The target is a bacterial mannose-6-phosphate isomerase type II C-terminal domain-containing protein.

Target sequence: MIITWNLWGVEMKTIEKPWGKEEILFVGDKYVVKRLCMNPGKRCSKQYHKHKTETIYVLSGVLLIYFDHEILTLTKGDHITILPGVNHRMKGGLTFSFPDHPAVYLECSTTELDDVVRLEDDYGRE

Starting nanobody (VHH), numbered sequentially along the chain: EVQLVESGGGVVQPGGSLRLSCAASGFTFSNADLYWYRQAAGIERELIASIMVGGYTEYVDSVKGRFTISRDNSENTMYLQMNSLRAEDTGLYYCTALYVGSFDDDGPDEKYWGQGTLVTVSS

A model of the two together, with the target as the first chain:
Amino acid sequence: MIITWNLWGVEMKTIEKPWGKEEILFVGDKYVVKRLCMNPGKRCSKQYHKHKTETIYVLSGVLLIYFDHEILTLTKGDHITILPGVNHRMKGGLTFSFPDHPAVYLECSTTELDDVVRLEDDYGRE
Amino acid sequence: EVQLVESGGGVVQPGGSLRLSCAASGFTFSNADLYWYRQAAGIERELIASIMVGGYTEYVDSVKGRFTISRDNSENTMYLQMNSLRAEDTGLYYCTALYVGSFDDDGPDEKYWGQGTLVTVSS
Repeated sequence: MIITWNLWGVEMKTIEKPWGKEEILFVGDKYVVKRLCMNPGKRCSKQYHKHKTETIYVLSGVLLIYFDHEILTLTKGDHITILPGVNHRMKGGLTFSFPDHPAVYLECSTTELDDVVRLEDDYGRE
Repeated sequence: EVQLVESGGGVVQPGGSLRLSCAASGFTFSNADLYWYRQAAGIERELIASIMVGGYTEYVDSVKGRFTISRDNSENTMYLQMNSLRAEDTGLYYCTALYVGSFDDDGPDEKYWGQGTLVTVSS
């Protein structure tokens, strides 16, 4: 875990993941803000959250979001809200202009800790 | 068996238009990222356009504004509309597909290739 500081002196935590990284930008009483980097072609676990509501906002690159019956492609400025109980999986998209550029996105969510249920994981974390 | 079959190539004068098609079978087309490559004589294939699952498109600068990639998932077909053609657009055009999986199916991480269709831009 790597700890850095943002412009307001708030402690930021960087968590390396097998698919990229997440940076915890803010943890408050009512909401959490993270920035995630999903490396090209890599994907997180199949998952849902028991109680967490999260909104995804793409900052750069291309993000694929897999739902049970559809795949959405999000680019800079696109957003989506994922409600509790909705199965989802993120994947870093491949672009030919910047093939090494991760999907960089914000996750703004409610504050539920340990709320992920992993259904399947490429990295053995089930 | 996966197949990608290009069509629509031909001879056209500079400034003219062609529409290429790529008919696909053997995989879930709607879950694939799709690409057009071209190859002029004596050089390596170059990627010129892509269309991802969900419709996000990308072009190299040399074709931007002149070429339009599109897909029809109900017909398992990708298209390349080529307008304002130039002599440097002459070459063999290939479609490719990279199956990206589904929520339930990881799919193989492999790219499929067509055989190519020839485009000649000449007076």

Nothing here has been tested at the bench: all structures and all effects on binding are computed predictions.

The first design changes the nanobody's Val53 to Pro in CDR2, and Phe103 to Leu and Asp106 to Asn in CDR3. It is disfavored by the calculation relative to the starting sequence, which remains the working design. Originally, Val53 rests against target Ile71 and hydrogen-bonds through its backbone to target Thr73, Phe103 lies among target residues including Tyr66, Phe67 and His88, and Asp106 forms a salt bridge with target Arg89. Proline lacks a backbone NH and asparagine lacks a charge, but the variant cannot be placed reliably, and no single substitution can be blamed.

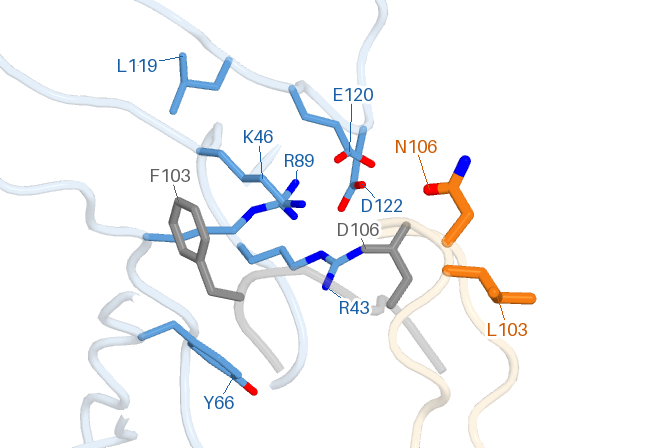
Phe103 to Leu and Asp106 to Asn, overlaid on the earlier pose, with old side chains in gray, new ones in orange and target residues, including Tyr66 and Arg89, in blue. The close-ups each come from a single predicted structure, whose polar contacts are dashed; the text goes by what most predictions agree on, which may be fewer bonds.

Changing only Phe103 to Asn puts the design far behind in the prediction. The phenylalanine contacts target Lys46, Tyr66, Phe67, Asp68, Asn87, His88, Arg89 and Leu119, whereas the variant has no dependable binding geometry. A small polar amide is probably a poor partner for the rings and aliphatic side-chain segments at this site.

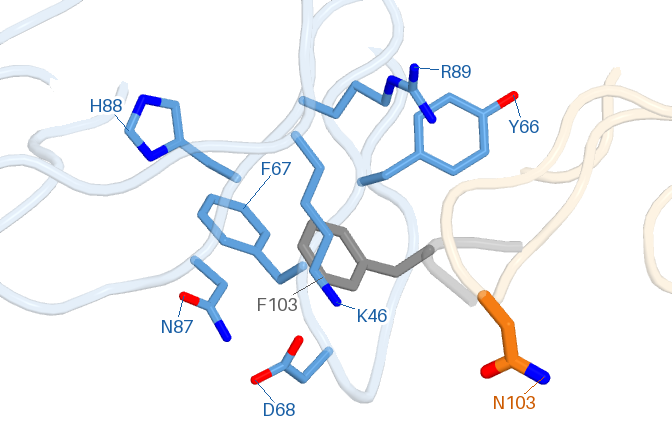
Phe103 to Asn, shown with target residues including Tyr66, Phe67 and His88.

A design combining Asn31 to Ser, Tyr59 to Phe and Ser102 to Ala, one in each CDR, is strongly disfavored. Asn31 leans on target Ile71, while Tyr59 and Ser102 only graze target Phe96 and Tyr66, respectively. The variant's placement is uncertain, and these modest contacts do not explain so large a penalty.

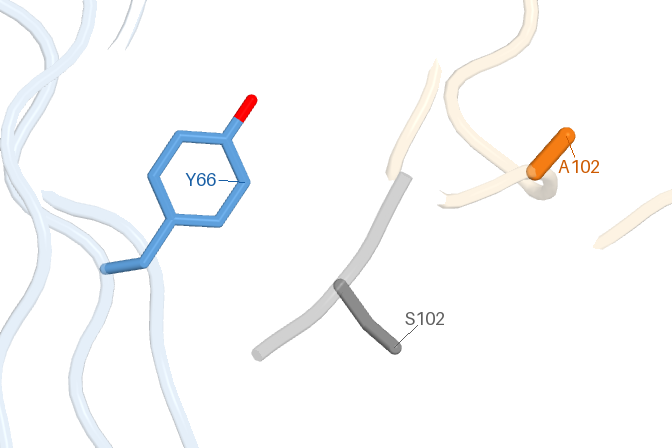
Ser102 to Ala beside target Tyr66, overlaid on the earlier pose.

With Gly101 to Leu in CDR3, the design comes out well behind. The glycine makes only glancing contact with target Tyr66 and Ile71, and the leucine's contacts cannot be assigned. The loop may need glycine's small size or its unusual backbone freedom.

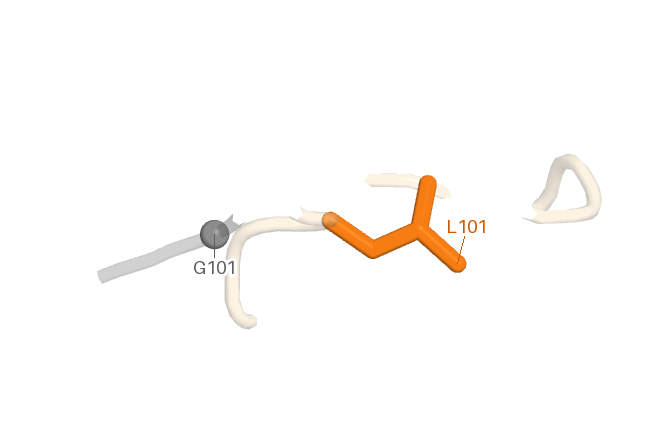
Gly101 to Leu on the earlier pose, with no target residue near enough to be drawn.

Three CDR3 substitutions, Phe103 to Tyr, Asp104 to Trp and Asp106 to Asn, are together disfavored by the calculation. They add a hydroxyl to the ring beside target Tyr66, put a bulky indole where an aspartate brushes target Lys46, and remove the charge that pairs with target Arg89. Any of these could contribute, and the prediction offers no trustworthy complex in which to tell them apart.

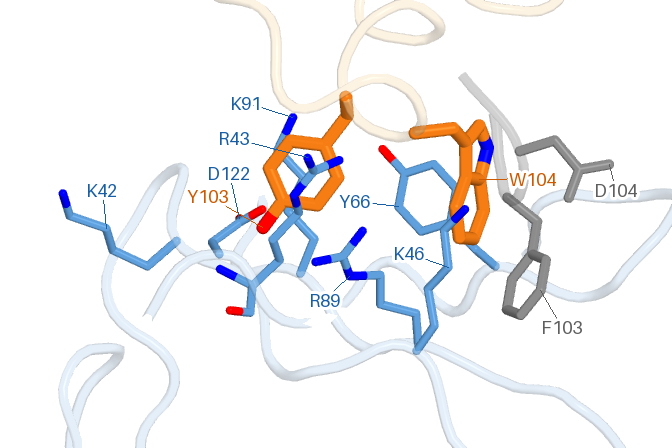
Phe103 to Tyr and Asp104 to Trp on the earlier pose, near target Lys46, Tyr66 and Arg89.

The calculation strongly disfavors Glu58 to Lys in CDR2. The glutamate lies against target Thr95 and Phe96 and hydrogen-bonds to the backbone of Phe96 and Ser97, as well as to the Ser97 side chain. No settled arrangement emerges for the variant. Lysine's ammonium group cannot accept hydrogen bonds as a carboxylate does, so loss of this network is a likely cause.

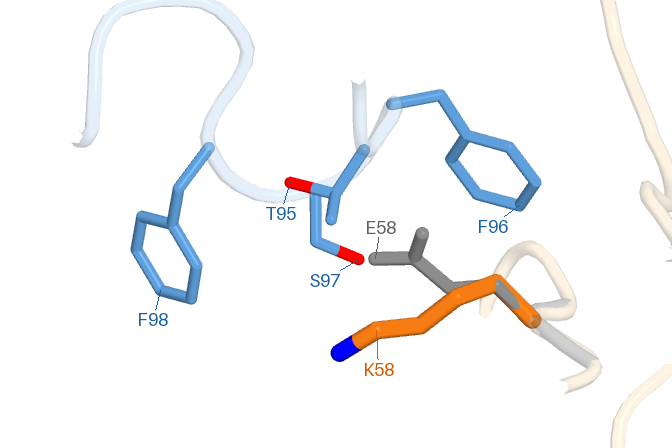
Glu58 to Lys, overlaid on the earlier pose beside target Thr95, Phe96, Ser97 and Phe98.

A charge reversal in CDR3, Asp104 to Arg, comes out far behind. The aspartate has only marginal contact with target Lys46, and the arginine cannot be located with confidence. A long, positive side chain may be both crowded and repelled next to that lysine.

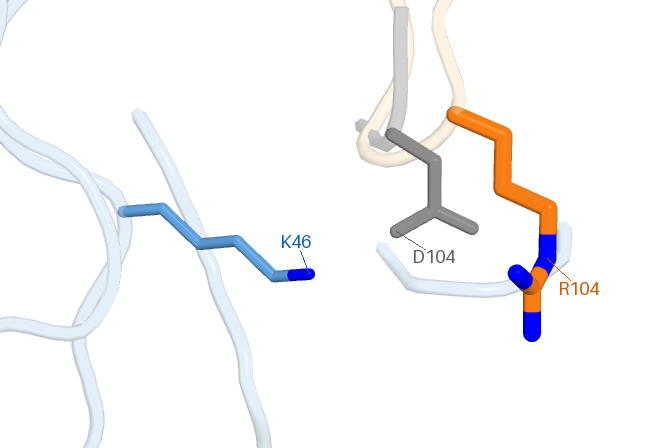
Asp104 to Arg, shown with target Lys46.

The next design carries Asp33 to Val in CDR1, Met52 to Ser in CDR2 and Lys111 to Asp in CDR3, and it is heavily disfavored. Of the original residues, only Met52 has a persistent target contact, with Val62. Serine may be too short and polar to replace it, although the variant's binding mode is unresolved and the other substitutions could act indirectly.

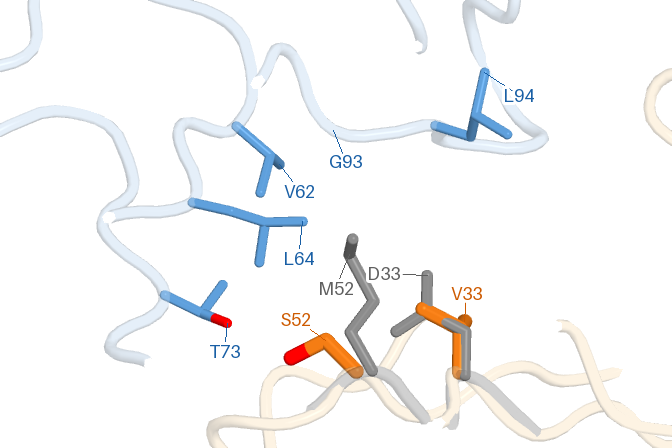
Met52 to Ser and Asp33 to Val on the earlier pose, with target Val62, Leu64, Thr73 and Leu94.

Together, Val53 to Asn, Ser102 to Ala and Asp104 to Trp leave the design far behind in the prediction. Val53 supplies a nonpolar contact with target Ile71, while Ser102 and Asp104 skim target Tyr66 and Lys46, respectively. Added polarity at 53 or bulk at 104 could be responsible, but the substitutions are not separated and their new contacts are unclear.

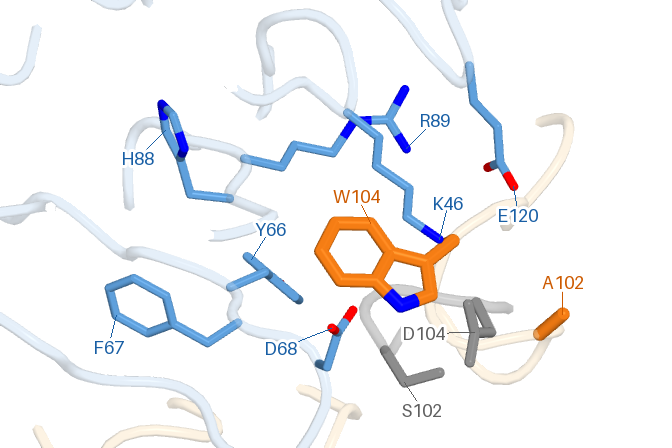
Asp104 to Trp and Ser102 to Ala, with target residues including Lys46, Tyr66 and Arg89.

The single substitution Phe103 to Ile is strongly favored by the calculation, and this variant becomes the working design. Isoleucine keeps the contacts with target Lys46, Tyr66, Phe67, Asn87, His88 and Arg89, gives up those with Asp68 and Leu119, and moves its backbone hydrogen bond from Lys46 to Arg89. Nearby, binder Asp104 gains a salt bridge with target Lys46, and binder Asp105 gains a backbone hydrogen bond to target Arg43. The compact, β-branched side chain seems to preserve hydrophobic packing while letting the acidic loop settle more closely against these basic residues.

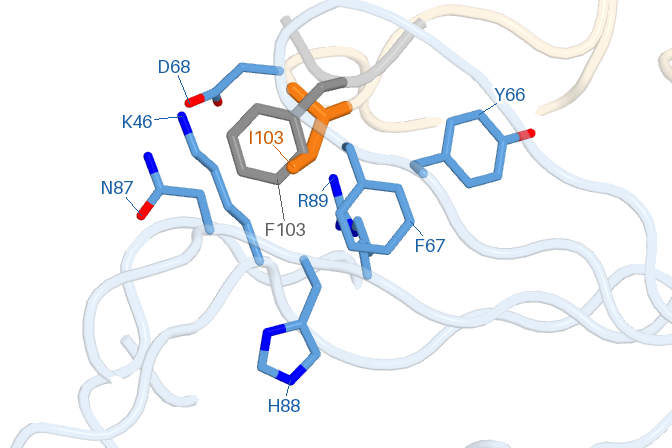
Phe103 to Ile among target residues including Lys46, Tyr66, Phe67, His88 and Arg89.

Adding Leu98 to Lys, Gly101 to Ala and Asp104 to Asn, all in CDR3, gives a design that falls far behind the new working design. Before the change, Leu98 lightly contacts target Leu94, Gly101 sits at the edge of target Tyr66 and Ile71, and Asp104 pairs with target Lys46. The variant finds no convincing position on the target. A neutral amide cannot keep the salt bridge, though a new charge at 98 or a stiffer backbone at 101 may also matter.

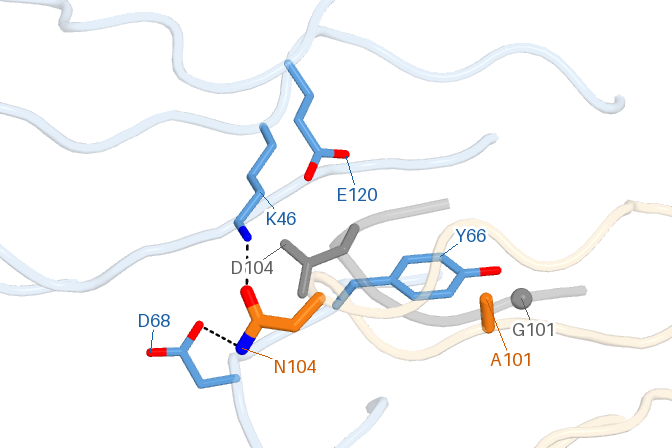
Asp104 to Asn and Gly101 to Ala, with target Lys46, Tyr66, Asp68 and Glu120.

Glu58 to Tyr is disfavored by a wide margin. The glutamate's hydrogen bonds to target Phe96 and Ser97 are present in the working design, whereas the tyrosine's contacts remain undetermined. Since lysine fares similarly, this target loop probably needs the carboxylate, and bulk alone does not appear to replace it.

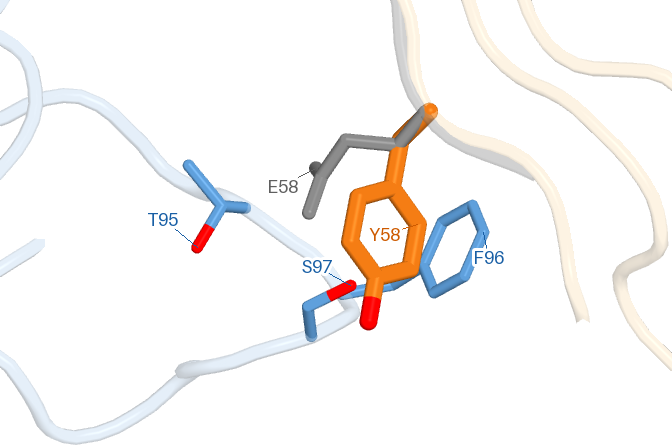
Glu58 to Tyr, overlaid on the earlier pose with target Thr95, Phe96 and Ser97.

Gly101 to Leu, now in the presence of Ile103, again comes out far behind. Glycine still only grazes target Tyr66 and Ile71, and the variant again lacks a well-defined complex. The same result in both backgrounds suggests a constraint on loop shape or space that holds with either residue at 103.

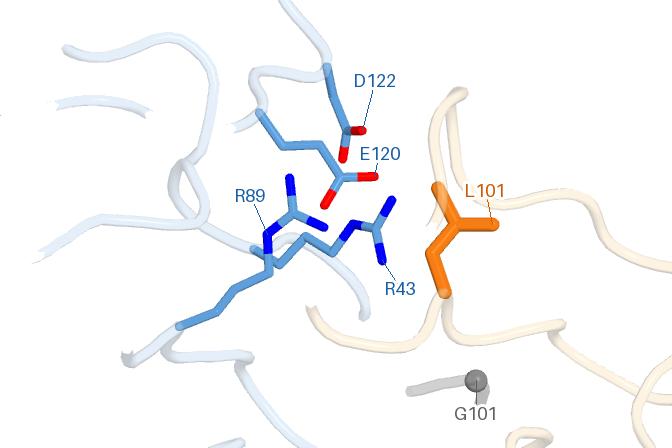
Gly101 to Leu, shown with target Arg43, Arg89, Glu120 and Asp122.

A design with Ser30 to Arg and Asp33 to Ile in CDR1, plus Asp105 to Glu in CDR3, comes out ahead in the prediction, and all three pass into the working design. Neither CDR1 position previously holds a lasting target contact; now Ile33 rests against target Leu94 and Arg30 just reaches target His69. Glu105 keeps the backbone hydrogen bond to target Arg43 but not the one Asp105 makes to Arg89. Elsewhere, binder Met52 shifts from target Val62 to Leu64, the backbone hydrogen bond to target Thr73 passes from binder Val53 to Gly54, and binder Val100 meets target Lys91. The nonpolar pairing of Ile33 with Leu94 is chemically reasonable, but the gain can be assigned only to the set.

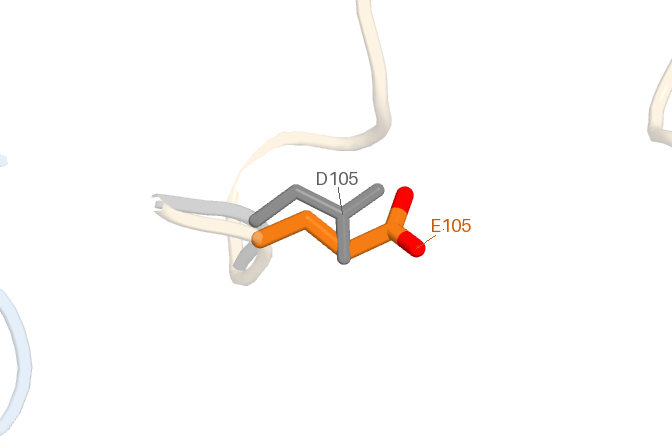
Asp105 to Glu, with no target residue close enough to be shown.

Against this working design, the calculation strongly disfavors the combination of Asn31 to His, Gly54 to Ala and Asp106 to Tyr. His31 retains the contact with target Ile71. Ala54 touches target Leu72 and Thr73 but lacks glycine's backbone hydrogen bond to Thr73. Tyr106 lies against target Asp121 instead of Asp122 and forfeits the salt bridge with Arg89, while binder Val100 loses target Lys91. The lost interactions plausibly outweigh any relief from removing a negative charge near Asp122.

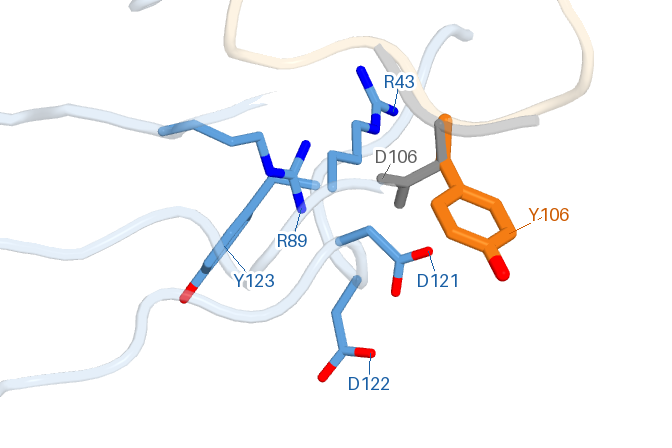
Asp106 to Tyr, with target Arg43, Arg89, Asp121, Asp122 and Tyr123.

Met52 to Tyr and Tyr59 to Trp in CDR2, with Asp109 to Met in CDR3, come out behind. Tyr52 keeps target Thr73, exchanges Leu64 for Val62 and hydrogen-bonds to the backbone of target Leu94, and position 59 stays on the fringe of target Phe96. Met109 loses the aspartate's salt bridge with target Lys91 and only brushes Gly41. The hydrogen bond to Thr73 returns from binder Gly54 to Val53, and binder Val100 and Asp106 gain contacts with target Leu64 and Arg43, respectively, but binder Glu58 loses its hydrogen bonds to target Ser97. The new contacts apparently do not make up for the polar ones lost.

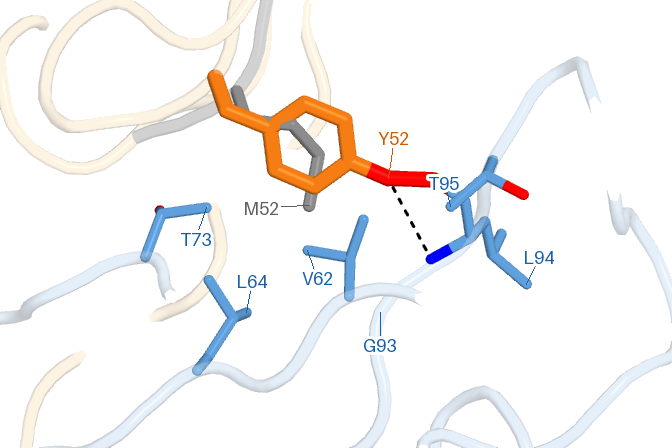
Met52 to Tyr, with target residues including Val62, Leu64, Thr73 and Leu94.

Combining Tyr35 to Phe in CDR1 with Met52 to Ile and Gly54 to His in CDR2 is heavily disfavored. Position 35 trades a faint contact with target Leu94 for one with Phe96, and Ile52 keeps target Thr73 but no longer reaches Leu64. His54 lies against target Ile71 and Leu72 and hydrogen-bonds to the Ile71 backbone, replacing glycine's bond to Thr73. Although binder Val100 gains target Leu64, binder Val53 loses Ile71, framework Val60 loses Phe96, and Glu58 loses its bond to the target's Ser97 backbone. These scattered losses suggest that CDR2 sits differently as a whole.

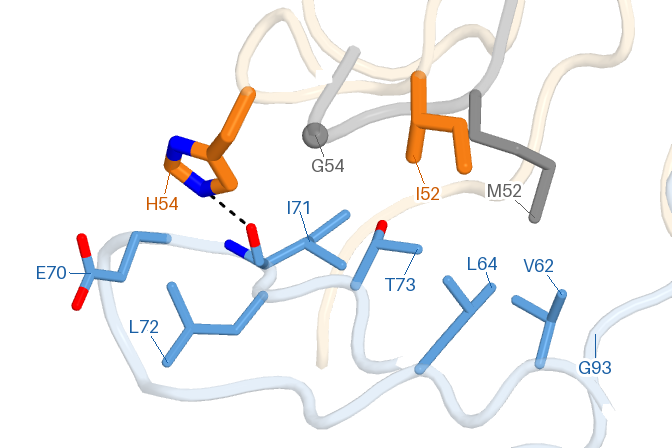
Met52 to Ile and Gly54 to His, with target residues including Leu64, Ile71, Leu72 and Thr73.

The best design overall carries Ser30 to Arg, Asp33 to Ile, Phe103 to Ile and Asp105 to Glu. It comes out far ahead of the start in the prediction, and its interface is modelled with moderate confidence.

Final sequence: EVQLVESGGGVVQPGGSLRLSCAASGFTFRNAILYWYRQAAGIERELIASIMVGGYTEYVDSVKGRFTISRDNSENTMYLQMNSLRAEDTGLYYCTALYVGSIDEDGPDEKYWGQGTLVTVSS

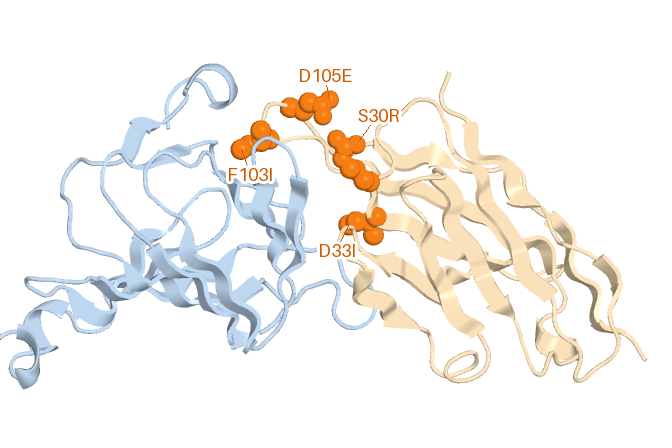
The whole final complex, with the target in pale blue, the binder in pale orange and side chains that differ from the start as orange spheres.

The predictions favor a binder whose CDR3 places a compact hydrophobic residue next to a run of acidic ones. Isoleucine is the best residue tried at 103, against target Tyr66, Phe67 and His88. Aspartates at 104, 106 and 109 pair with target Lys46, Arg89 and Lys91, respectively, and glycine is preferred at 101. In CDR2, the predictions favor glutamate at 58 for its hydrogen bonds to target Phe96 and Ser97, with binder Leu47, Ser50 and Val60 also meeting Phe96. Evidence from combined substitutions, which is less direct, supports isoleucine at 33 against target Leu94, methionine at 52 against Leu64, valine at 53 against Ile71 and glycine at 54 beside Thr73.

The clearest things to avoid are asparagine at 103, leucine at 101, arginine at 104, and lysine or tyrosine at 58, each strongly disfavored alone. Designs that neutralize Asp106 or Asp109, or enlarge Gly54, also come out behind, though always with other substitutions present. On this target, the predictions favor keeping the salt bridges and the Glu58 hydrogen bonds over trading them for contacts from larger side chains.